The target is the polar-differentiation response regulator DivK from Paraburkholderia.

Target sequence: MCGRILLADHDDDALTCLANLLEGMGYETASTRSRDELLQAARDFQPNVVIVDHAMPGMDRHGVTAVLRARNPGHTMLLIALTGWGRSSDGDALIAAGYDVHLVKPVGVDQLRFILSMIDA

Starting minibinder: GNGLKIRLPVEDDEEAEEEELKIIIRLDDGNEISIGVPPNIDVEKVLEPMMDFVKRQIKKDPDIKIEIEIKVTGSDKLAKKVSDILKKLLKEL

Predicted starting complex, target first:
Amino acid sequence: MCGRILLADHDDDALTCLANLLEGMGYETASTRSRDELLQAARDFQPNVVIVDHAMPGMDRHGVTAVLRARNPGHTMLLIALTGWGRSSDGDALIAAGYDVHLVKPVGVDQLRFILSMIDA
Amino acid sequence: GNGLKIRLPVEDDEEAEEEELKIIIRLDDGNEISIGVPPNIDVEKVLEPMMDFVKRQIKKDPDIKIEIEIKVTGSDKLAKKVSDILKKLLKEL
């Protein structure tokens, strides 16, 4: 199974930077810039991992994860939420909202290597 | 190296219906990772890469302080398994 990672962020520079990092690690990526684009791409791209900047407009904590899973039955996805610097107390709320992992920015190779090793099983 | 603190799991919710494992890793540079581990995941396959990540951070900055909190609910067996695996991995550190 190929490693396909779907990215969602309103910031084009952040998307480019993260996509380049992940592609350098050997993953295939697709980038989206809105909630609607994310939901459509999840169906079309069939990612193993979805990484969402939680500050992106339209990202309700409880709504998006449930919709992603309901629209892709039988397809397992690791859902990762990114939050900005200084927002570390959000982790429990984001796990409760259906994300599997919460990462505080900035996100580098070591954090990604750790988290992505969990899906190699 | 000596800035590593790991809080081993303490079972304190006897009324939980499902087993849950949560891991929170905090570095003193402000970085944080929170993981909700599903019950069907082999715990060793999370904890081993976690300890590899810890080793890498210490190698990059021997003075870094790392706090790891591991919360287990709904299972004394899971809490003991996590503790046993961590003790084994810490000996290899």
């Amino acid at each position: 199974m190929c490693g396909r990672i779907l990215l969602a962020d309103h910031d084009d520079d952040a998307l480019t930077c993260l996509a380049n990092l992940l592609e350098g690690m050997g993953y295939e990526t697709a980038s989206t810039r809105s909630r609607d684009e994310l939901l459509q791409a999840a169906r079309d791209f069939q990612p193993n991992v979805v990484i969402v900047d939680h500050a992106m407009p339209g990202m309700d904590r409880h709504g998006v994860t449930a919709v992603l899973r309901a629209r892709n039955p039988g397809h397992t996805m690791l859902l990762i939420a990114l939050t900005g610097w200084g927002r570390s107390s959000d982790g429990d709320a984001l796990i409760a909202a259906g994300y599997d992992v919460h990462l505080v920015k900035p996100v580098g190779v070591d954090q990604l290597r750790f988290i992505l090793s969990m899906i190699d099983a | 190296g000596n800035g590593l603190k790991i809080r081993l799991p303490v079972e304190d919710d006897e009324e939980a219906e499902e087993e849950e494992l949560k891991i929170i890793i905090r570095l003193d540079d402000g970085n944080e990772i929170s993981i909700g581990v599903p019950p069907n995941i082999d715990v060793e396959k999370v904890l081993e890469p976690m300890m590899d990540f810890v080793k890498r951070q210490i190698k990059k900055d021997p003075d870094i302080k790392i706090e790891i909190e591991i919360k287990v609910t709904g299972s004394d067996k899971l809490a003991k398994k996590v503790s046993d695996i961590l003790k084994k991995l810490l000996k290899e550190l």

Every structure and binding outcome here is computed; none is measured.

Problem 1. In the starting binder, the first parent, asparagine 31 goes to serine, isoleucine 33 to alanine and lysine 45 to glycine. On strand 3, Asn31 grazes target Val104, Pro106 and Gln111, and Ile33 rests against target Leu103 and Phe114. On helix 1, Lys45 meets target Ala121. Would you expect these mutations to loosen the binder's hold?

Solution. Yes, the predicted hold loosens greatly, and no reliable binding pose emerges. Trimming the hydrophobic Ile33 is a plausible cause, though glycine may also weaken the helix. The parent is kept until a trial improves on it.

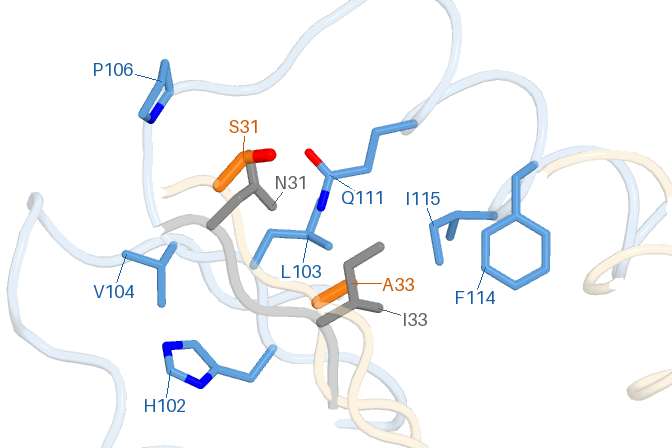
Isoleucine 33 to alanine and asparagine 31 to serine near target Leu103, Val104 and Phe114, with old side chains gray, new ones orange and target residues blue. Only one of the repeated predictions is pictured each time, with dashes for its possible hydrogen bonds; some don't hold up in repeat predictions, and the text doesn't count them.

Problem 2. Binder lysine 22 goes to valine, methionine 50 to phenylalanine and arginine 56 to tryptophan. Lys22, on strand 2, brushes target Ile95. On helix 1, Met50 touches target Phe114, and Arg56 touches target Asp110 and the like-charged Arg113. Does the modelled binder become less sticky?

Solution. Yes, it is predicted to be far less sticky, with no dependable placement. Two bulky rings may crowd a helix face that suits flexible side chains.

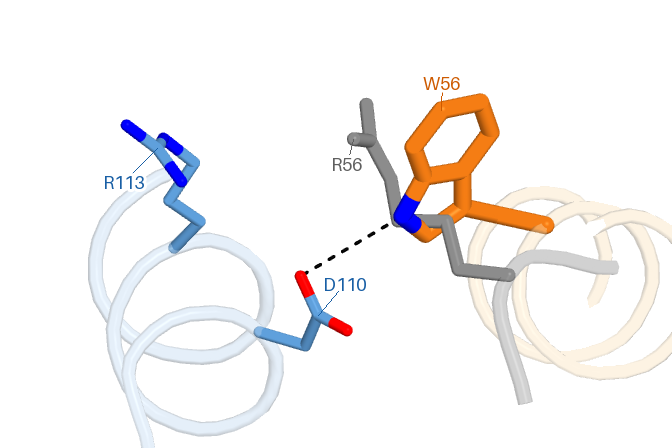
Arginine 56 to tryptophan, beside target Asp110 and Arg113.

Problem 3. Binder glycine 30 goes to methionine and arginine 56 to lysine. Gly30, on strand 3, skims target Val104, while Arg56 lies against target Asp110 and Arg113. Is predicted affinity gained or lost?

Solution. Predicted affinity is lost. Lys56 forms a salt bridge with target Asp110 but stops packing against Arg113, whose charge remains close. Met30 only grazes target Trp85 and Val104, and binder Glu32 loses its packing there against Val104. The lost packing may outweigh the new bridge.

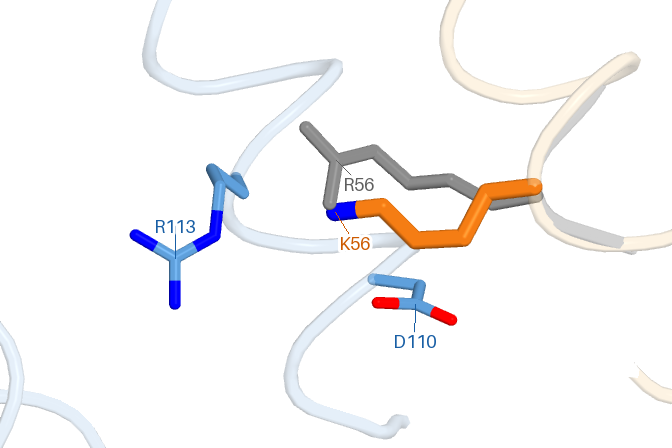
Arginine 56 to lysine, beside target Asp110 and Arg113.

Problem 4. Binder glutamate 32 goes to leucine and lysine 71 to tryptophan. Glu32, on strand 3, touches target Ser88 and Val104, sharing a backbone hydrogen bond with the latter. Lys71, on strand 4, forms a salt bridge with target Asp92. Would you expect a looser hold?

Solution. No, the predicted hold is about the same, and the parent stays. Leu32 keeps the backbone bond and contacts target Gly86, Arg87 and Val104. Trp71 finds no lasting partner, suggesting that the salt bridge is dispensable.

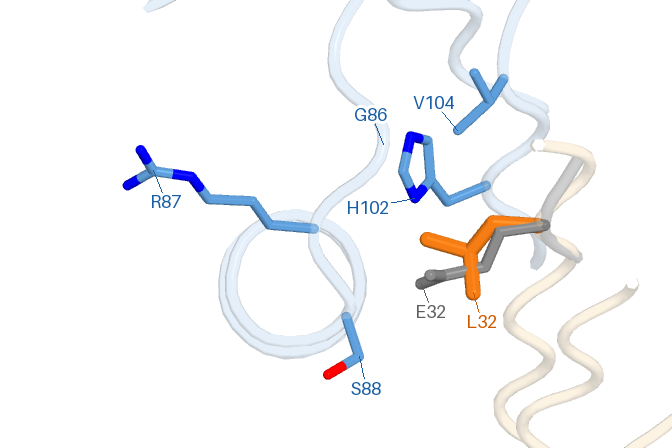
Glutamate 32 to leucine, near target Gly86, Arg87, Ser88 and Val104.

Problem 5. On binder helix 1, phenylalanine 53 goes to isoleucine and lysine 60 to arginine. Phe53 sits against target Asp110, Gln111 and Phe114, and Lys60 pairs its charge with that aspartate. Is the binder predicted to be less sticky?

Solution. Yes, much less, and its pose is uncertain. Arginine preserves the positive charge, so losing the broad aromatic ring seems the likelier cause.

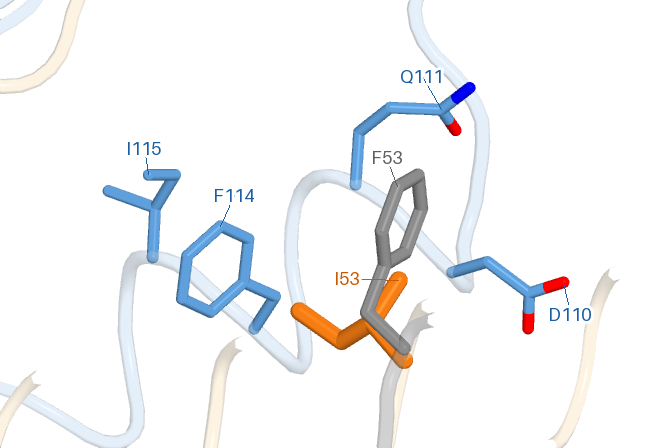
Phenylalanine 53 to isoleucine, overlaid on the parent's pose near target Asp110, Gln111 and Phe114.

Problem 6. Binder methionine 50 goes to isoleucine, phenylalanine 53 to histidine and arginine 56 to tyrosine. Together the original residues cover target Asp110, Gln111, Arg113 and Phe114. Does computed affinity rise or fall?

Solution. Computed affinity falls sharply. Ile50 and His53 reach only target Phe114, and Tyr56 only target Asp110, which loses its hydrogen bond from binder Gln57. The two helices appear to fit together less completely.

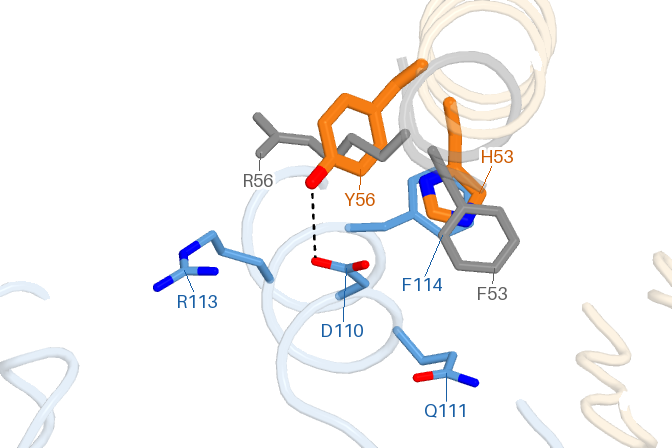
Phenylalanine 53 to histidine and arginine 56 to tyrosine, near target Asp110, Gln111, Arg113 and Phe114.

Problem 7. Binder asparagine 31 goes to threonine, glutamate 32 to tryptophan and phenylalanine 53 to proline. The first two lie by target Val104, and Phe53 contacts target Asp110, Gln111 and Phe114. Would you expect the hold to loosen?

Solution. Yes, the modelled hold is far looser, without a convincing pose. Proline removes the ring and lacks the backbone hydrogen that a helix uses, so it probably contributes.

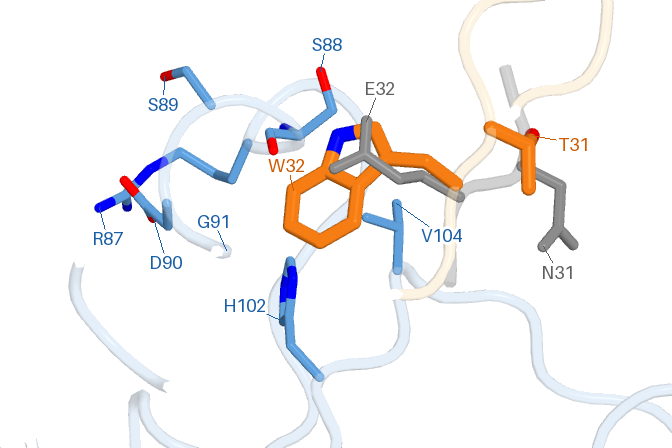
Glutamate 32 to tryptophan and asparagine 31 to threonine, overlaid on the parent's pose near target Ser88 and Val104.

Problem 8. Binder serine 34 goes to tyrosine, lysine 45 to phenylalanine and methionine 50 to lysine. Ser34, on strand 3, lies against target Gly91 and bonds backbone to backbone with target His102. Lys45 and Met50 touch target Ala121 and Phe114, respectively. Does predicted stickiness drop?

Solution. Yes, the prediction drops steeply and yields no trustworthy complex. Tyrosine may not fit the serine's space, and Lys50 would bring a charge to a hydrophobic contact.

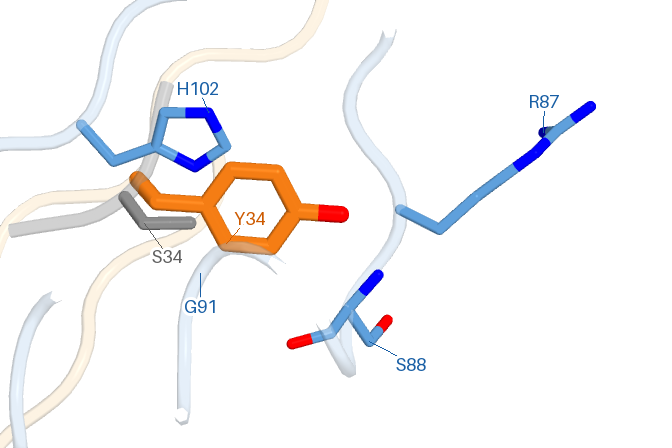
Serine 34 to tyrosine, near target Gly91 and His102.

Problem 9. On binder helix 1, proline 49 goes to isoleucine and arginine 56 to tyrosine. Pro49 touches target Phe114 and Ser117, and Arg56 touches target Asp110 and Arg113. Does the variant gain or lose predicted affinity?

Solution. It loses a great deal of predicted affinity. Ile49 retains only target Phe114 and Tyr56 only target Asp110, while binder Phe53 parts from target Gln111. Binder Ile33 gains target Ile115, apparently too little to offset the thinner helix contact.

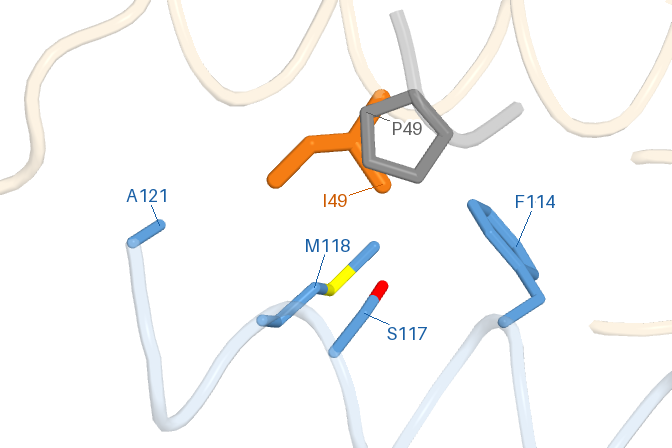
Proline 49 to isoleucine, near target Phe114 and Ser117.

Problem 10. Binder glutamate 32 goes to threonine, phenylalanine 53 to tyrosine and arginine 56 to aspartate. Glu32 meets target Ser88 and Val104, and the other two meet the target helix around Asp110. Would you expect a weaker hold?

Solution. Yes, the predicted hold weakens. Tyr53 preserves the ring's contacts, and Thr32 keeps its backbone bond to target Val104 but not its packing there. Asp56 makes no stable contact, perhaps because target Asp110 repels it.

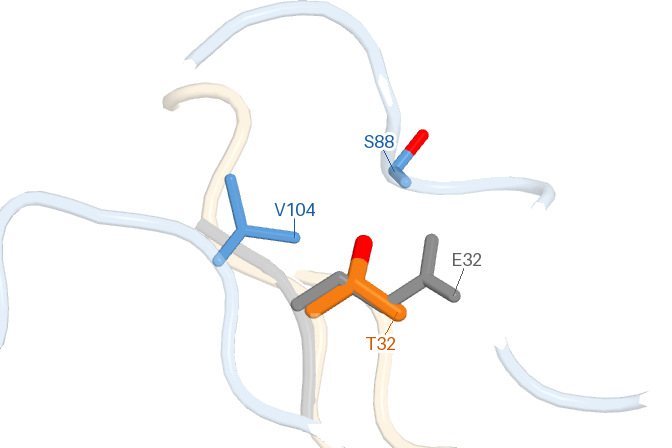
Glutamate 32 to threonine, beside target Ser88 and Val104.

Problem 11. Binder glutamate 32 goes to valine, glycine 36 to asparagine and lysine 45 to histidine. Glu32 contacts target Ser88 and Val104, Gly36 on strand 3 bonds to the backbone of target Asp100, and Lys45 touches target Ala121. Does the modelled binder become less sticky?

Solution. No, it is predicted to be stickier and becomes the parent. Asn36 keeps the backbone bond and adds packing against target Ile95, while His45 stays on target Ala121. Binder Pro38 and Val46 now reach target Leu78 and Met118, respectively. This wider hydrophobic coverage may outweigh two losses: Val32 lets go of target Val104, and binder Lys71 loses its salt bridge. No single mutation can be credited.

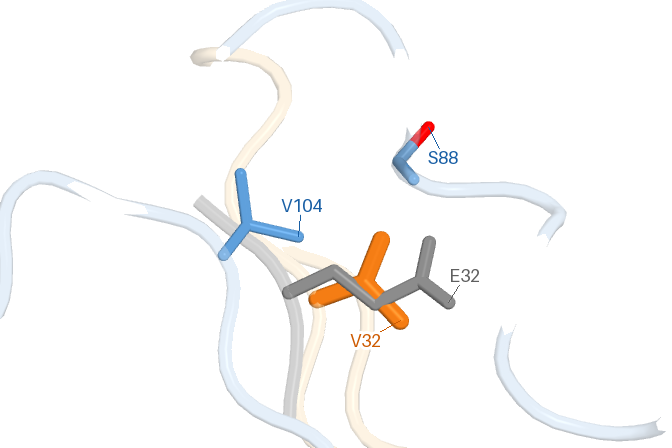
Glutamate 32 to valine, beside target Ser88 and Val104.

Problem 12. In this parent, isoleucine 33 goes to valine, phenylalanine 53 to leucine and arginine 56 to lysine. Ile33 and Phe53 both press on target Phe114, and Arg56 on target Asp110 and Arg113. Is computed affinity gained or lost?

Solution. Much computed affinity is lost, and no clear pose remains. Each mutation is conservative, but shrinking two neighbours of target Phe114 together may leave it poorly enclosed.

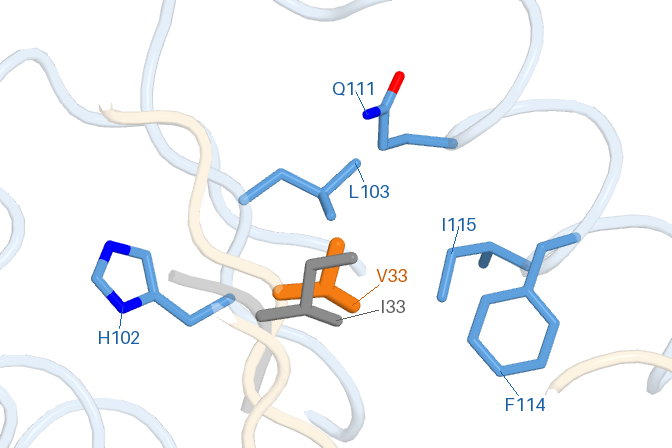
Isoleucine 33 to valine, near target Leu103 and Phe114.

Problem 13. Binder isoleucine 24 goes to valine, isoleucine 35 to arginine and asparagine 36 to methionine. Ile24, on strand 2, grazes target Asp92. On strand 3, Ile35 nestles among target Val101, Phe114, Ile115 and Met118, and Asn36 meets target Ile95 and Asp100. Would you expect the hold to loosen?

Solution. Yes, the predicted hold loosens greatly, and the binder shifts. Arg35 reaches only target Met118, bonding to its backbone, while Val24 and Met36 lack stable contacts. New interactions form elsewhere, but the backbone bonds to target Asp100 and His102 disappear. The hydrophobic patch probably cannot accommodate arginine's charge.

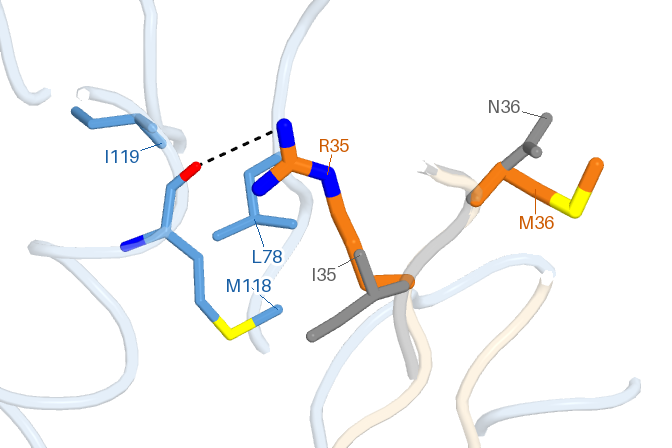
Isoleucine 35 to arginine and asparagine 36 to methionine, with the parent overlaid on the variant's pose near target Leu78, Met118 and Ile119.

Problem 14. Binder isoleucine 33 goes to leucine and isoleucine 35 to methionine. Between them, the isoleucines cover target Val101, Leu103, Phe114, Ile115 and Met118. Is the binder predicted to be less sticky?

Solution. Yes, predicted stickiness declines. Leu33 picks up target Ile115 as Met35 releases it, and binder Pro38 leaves target Leu78. Both replacements are hydrophobic, so shape seems to matter too, perhaps because isoleucine's branching suits a strand.

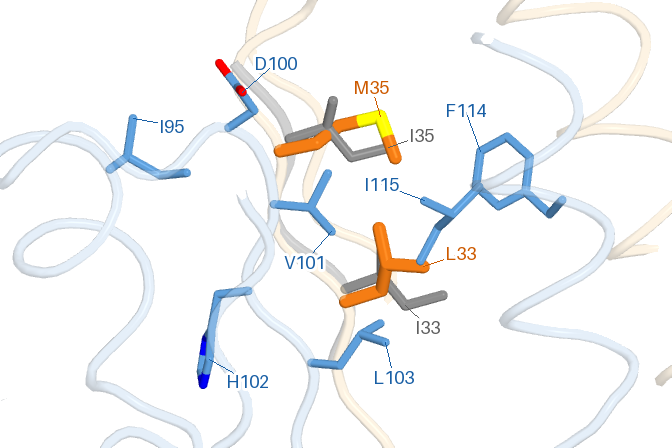
Isoleucine 35 to methionine and isoleucine 33 to leucine, near target Val101, Leu103, Phe114 and Ile115.

Problem 15. Binder asparagine 31 goes to isoleucine and phenylalanine 53 to tryptophan. Asn31 brushes target Val104 and Gln111, and Phe53 rests on target Asp110, Gln111 and Phe114. Does predicted affinity rise or fall?

Solution. Predicted affinity falls steeply. Ile31 only grazes target Val104. Trp53 keeps the ring's partners, but binder Arg56 loses its packing against target Arg113, and binder Gln57 its bond to target Asp110. The larger ring may displace these neighbours.

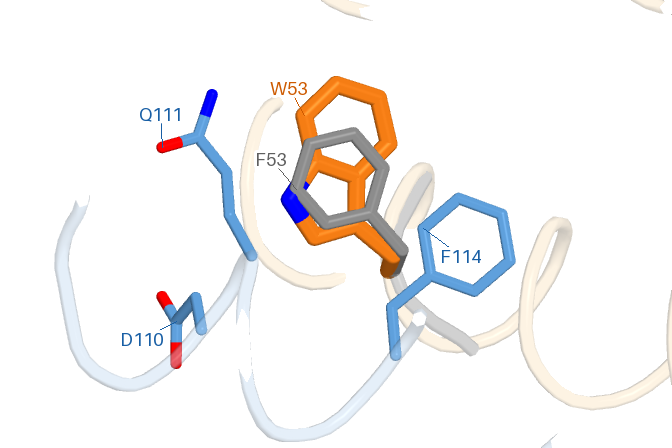
Phenylalanine 53 to tryptophan, near target Asp110, Gln111 and Phe114.

Problem 16. Binder isoleucine 33 goes to asparagine and histidine 45 to serine. Ile33 contacts target Leu103 and Phe114, and His45 contacts target Ala121. Would you expect a looser hold?

Solution. Yes, the computed hold is much looser, despite a new salt bridge from binder Lys22 to target Asp92. Asn33 loses target Phe114, and Ser45 scarcely reaches target Ala121. A polar amide is probably a poor match for the hydrophobic site.

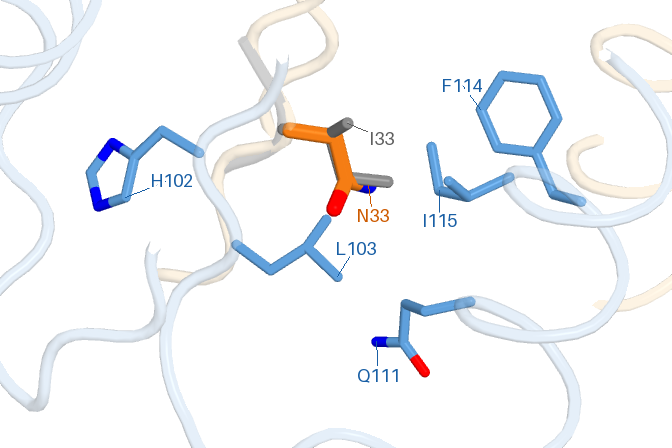
Isoleucine 33 to asparagine, near target Leu103 and Phe114.

Problem 17. Binder asparagine 31 goes to phenylalanine and isoleucine 35 to aspartate. Asn31 skims target Val104 and Gln111, while Ile35 sits among target Val101, Phe114, Ile115 and Met118. Does modelled stickiness drop?

Solution. Yes, modelled stickiness drops greatly, leaving no credible pose. Burying a carboxylate among hydrophobic side chains is the likeliest cost.

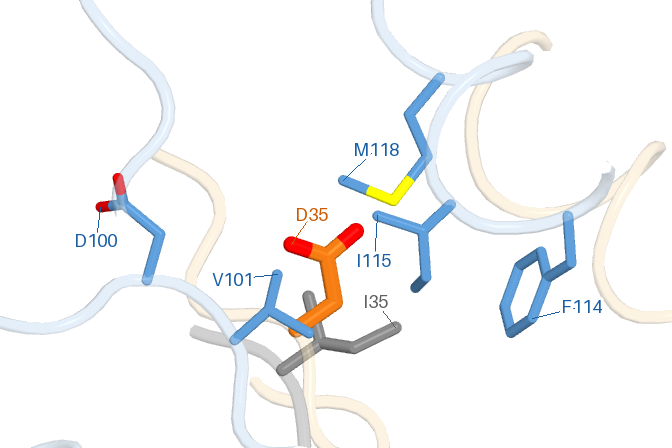
Isoleucine 35 to aspartate, overlaid on the parent's pose near target Val101, Phe114, Ile115 and Met118.

Problem 18. Binder asparagine 31 goes to glutamine and proline 49 to glutamine. Asn31 lightly touches target Val104 and Gln111, and Pro49 lies against target Phe114 and Ser117. Is predicted affinity gained or lost?

Solution. Predicted affinity is gained, and this variant becomes the parent. Gln31 hydrogen-bonds to target Gln111, and Gln49 keeps proline's partners. Binder Val32 now leans on target Val104, while binder His45 reaches target Met118 and bonds to the backbone of target Ser117. The longer amide at 31 may supply reach, and removing proline may relax the helix, but their contributions cannot be separated.

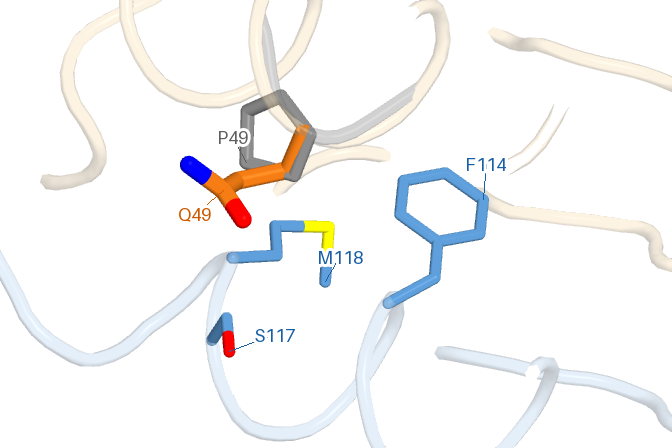
Proline 49 to glutamine, near target Phe114, Ser117 and Met118.

Problem 19. Binder isoleucine 25 goes to tyrosine and glutamine 49 to arginine. Ile25, on strand 2, touches target Phe114, and Gln49 touches target Phe114 and Ser117. Would you expect the hold to loosen?

Solution. Yes, the predicted hold loosens greatly. Arg49 keeps both partners, but Tyr25 has no lasting contact. Binder Val32, Ile41 and Arg56 lose their packing against target Val104, Met118 and Asp110, respectively. Tyrosine's bulk may disturb how the binder's sheet and helix sit together.

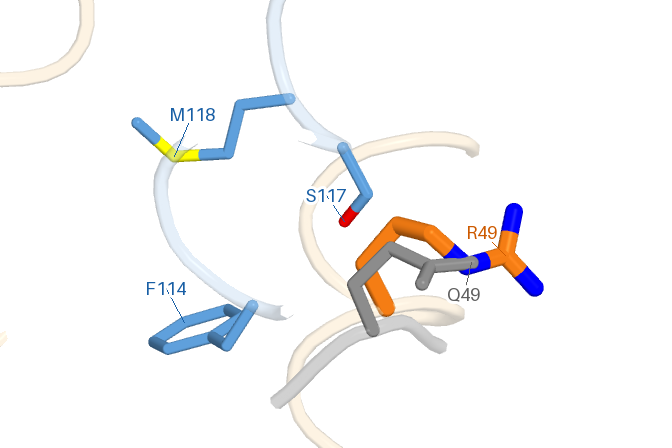
Glutamine 49 to arginine, near target Phe114, Ser117 and Met118.

The best design comes from trial 18 and is predicted to bind far better than the start. It carries asparagine 31 to glutamine, glutamate 32 to valine, glycine 36 to asparagine, lysine 45 to histidine and proline 49 to glutamine.

Final sequence: GNGLKIRLPVEDDEEAEEEELKIIIRLDDGQVISINVPPNIDVEHVLEQMMDFVKRQIKKDPDIKIEIEIKVTGSDKLAKKVSDILKKLLKEL

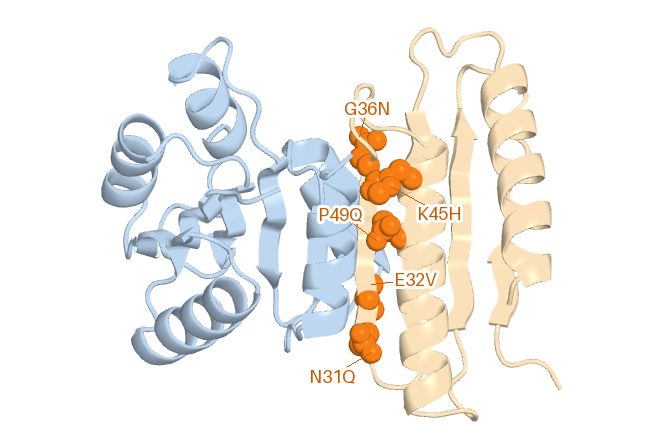
The whole final complex, with the target pale blue, the binder pale orange and side chains that differ from the start as orange spheres.

The predictions favor a binder whose strand pairs, through the backbone of residues 32, 34 and 36, with target Val104, His102 and Asp100. They also favor closely fitted hydrophobic side chains around target Phe114, supplied by binder Ile25, Ile33, Ile35, Met50 and Phe53. Positive or hydrogen-bonding side chains, here binder Arg56, Gln57 and Lys60, suit target Asp110. The predicted gains come around this core, with a compact valine at binder position 32 and polar residues that can pack or hydrogen-bond at 31, 36, 45 and 49.

Because every trial combines mutations, each position's preference remains an inference. With that caution, the predictions argue against polar or charged residues at binder positions 33 and 35, reshaping the hydrophobic core even conservatively, large rings at 25 and 34, and replacing Arg56.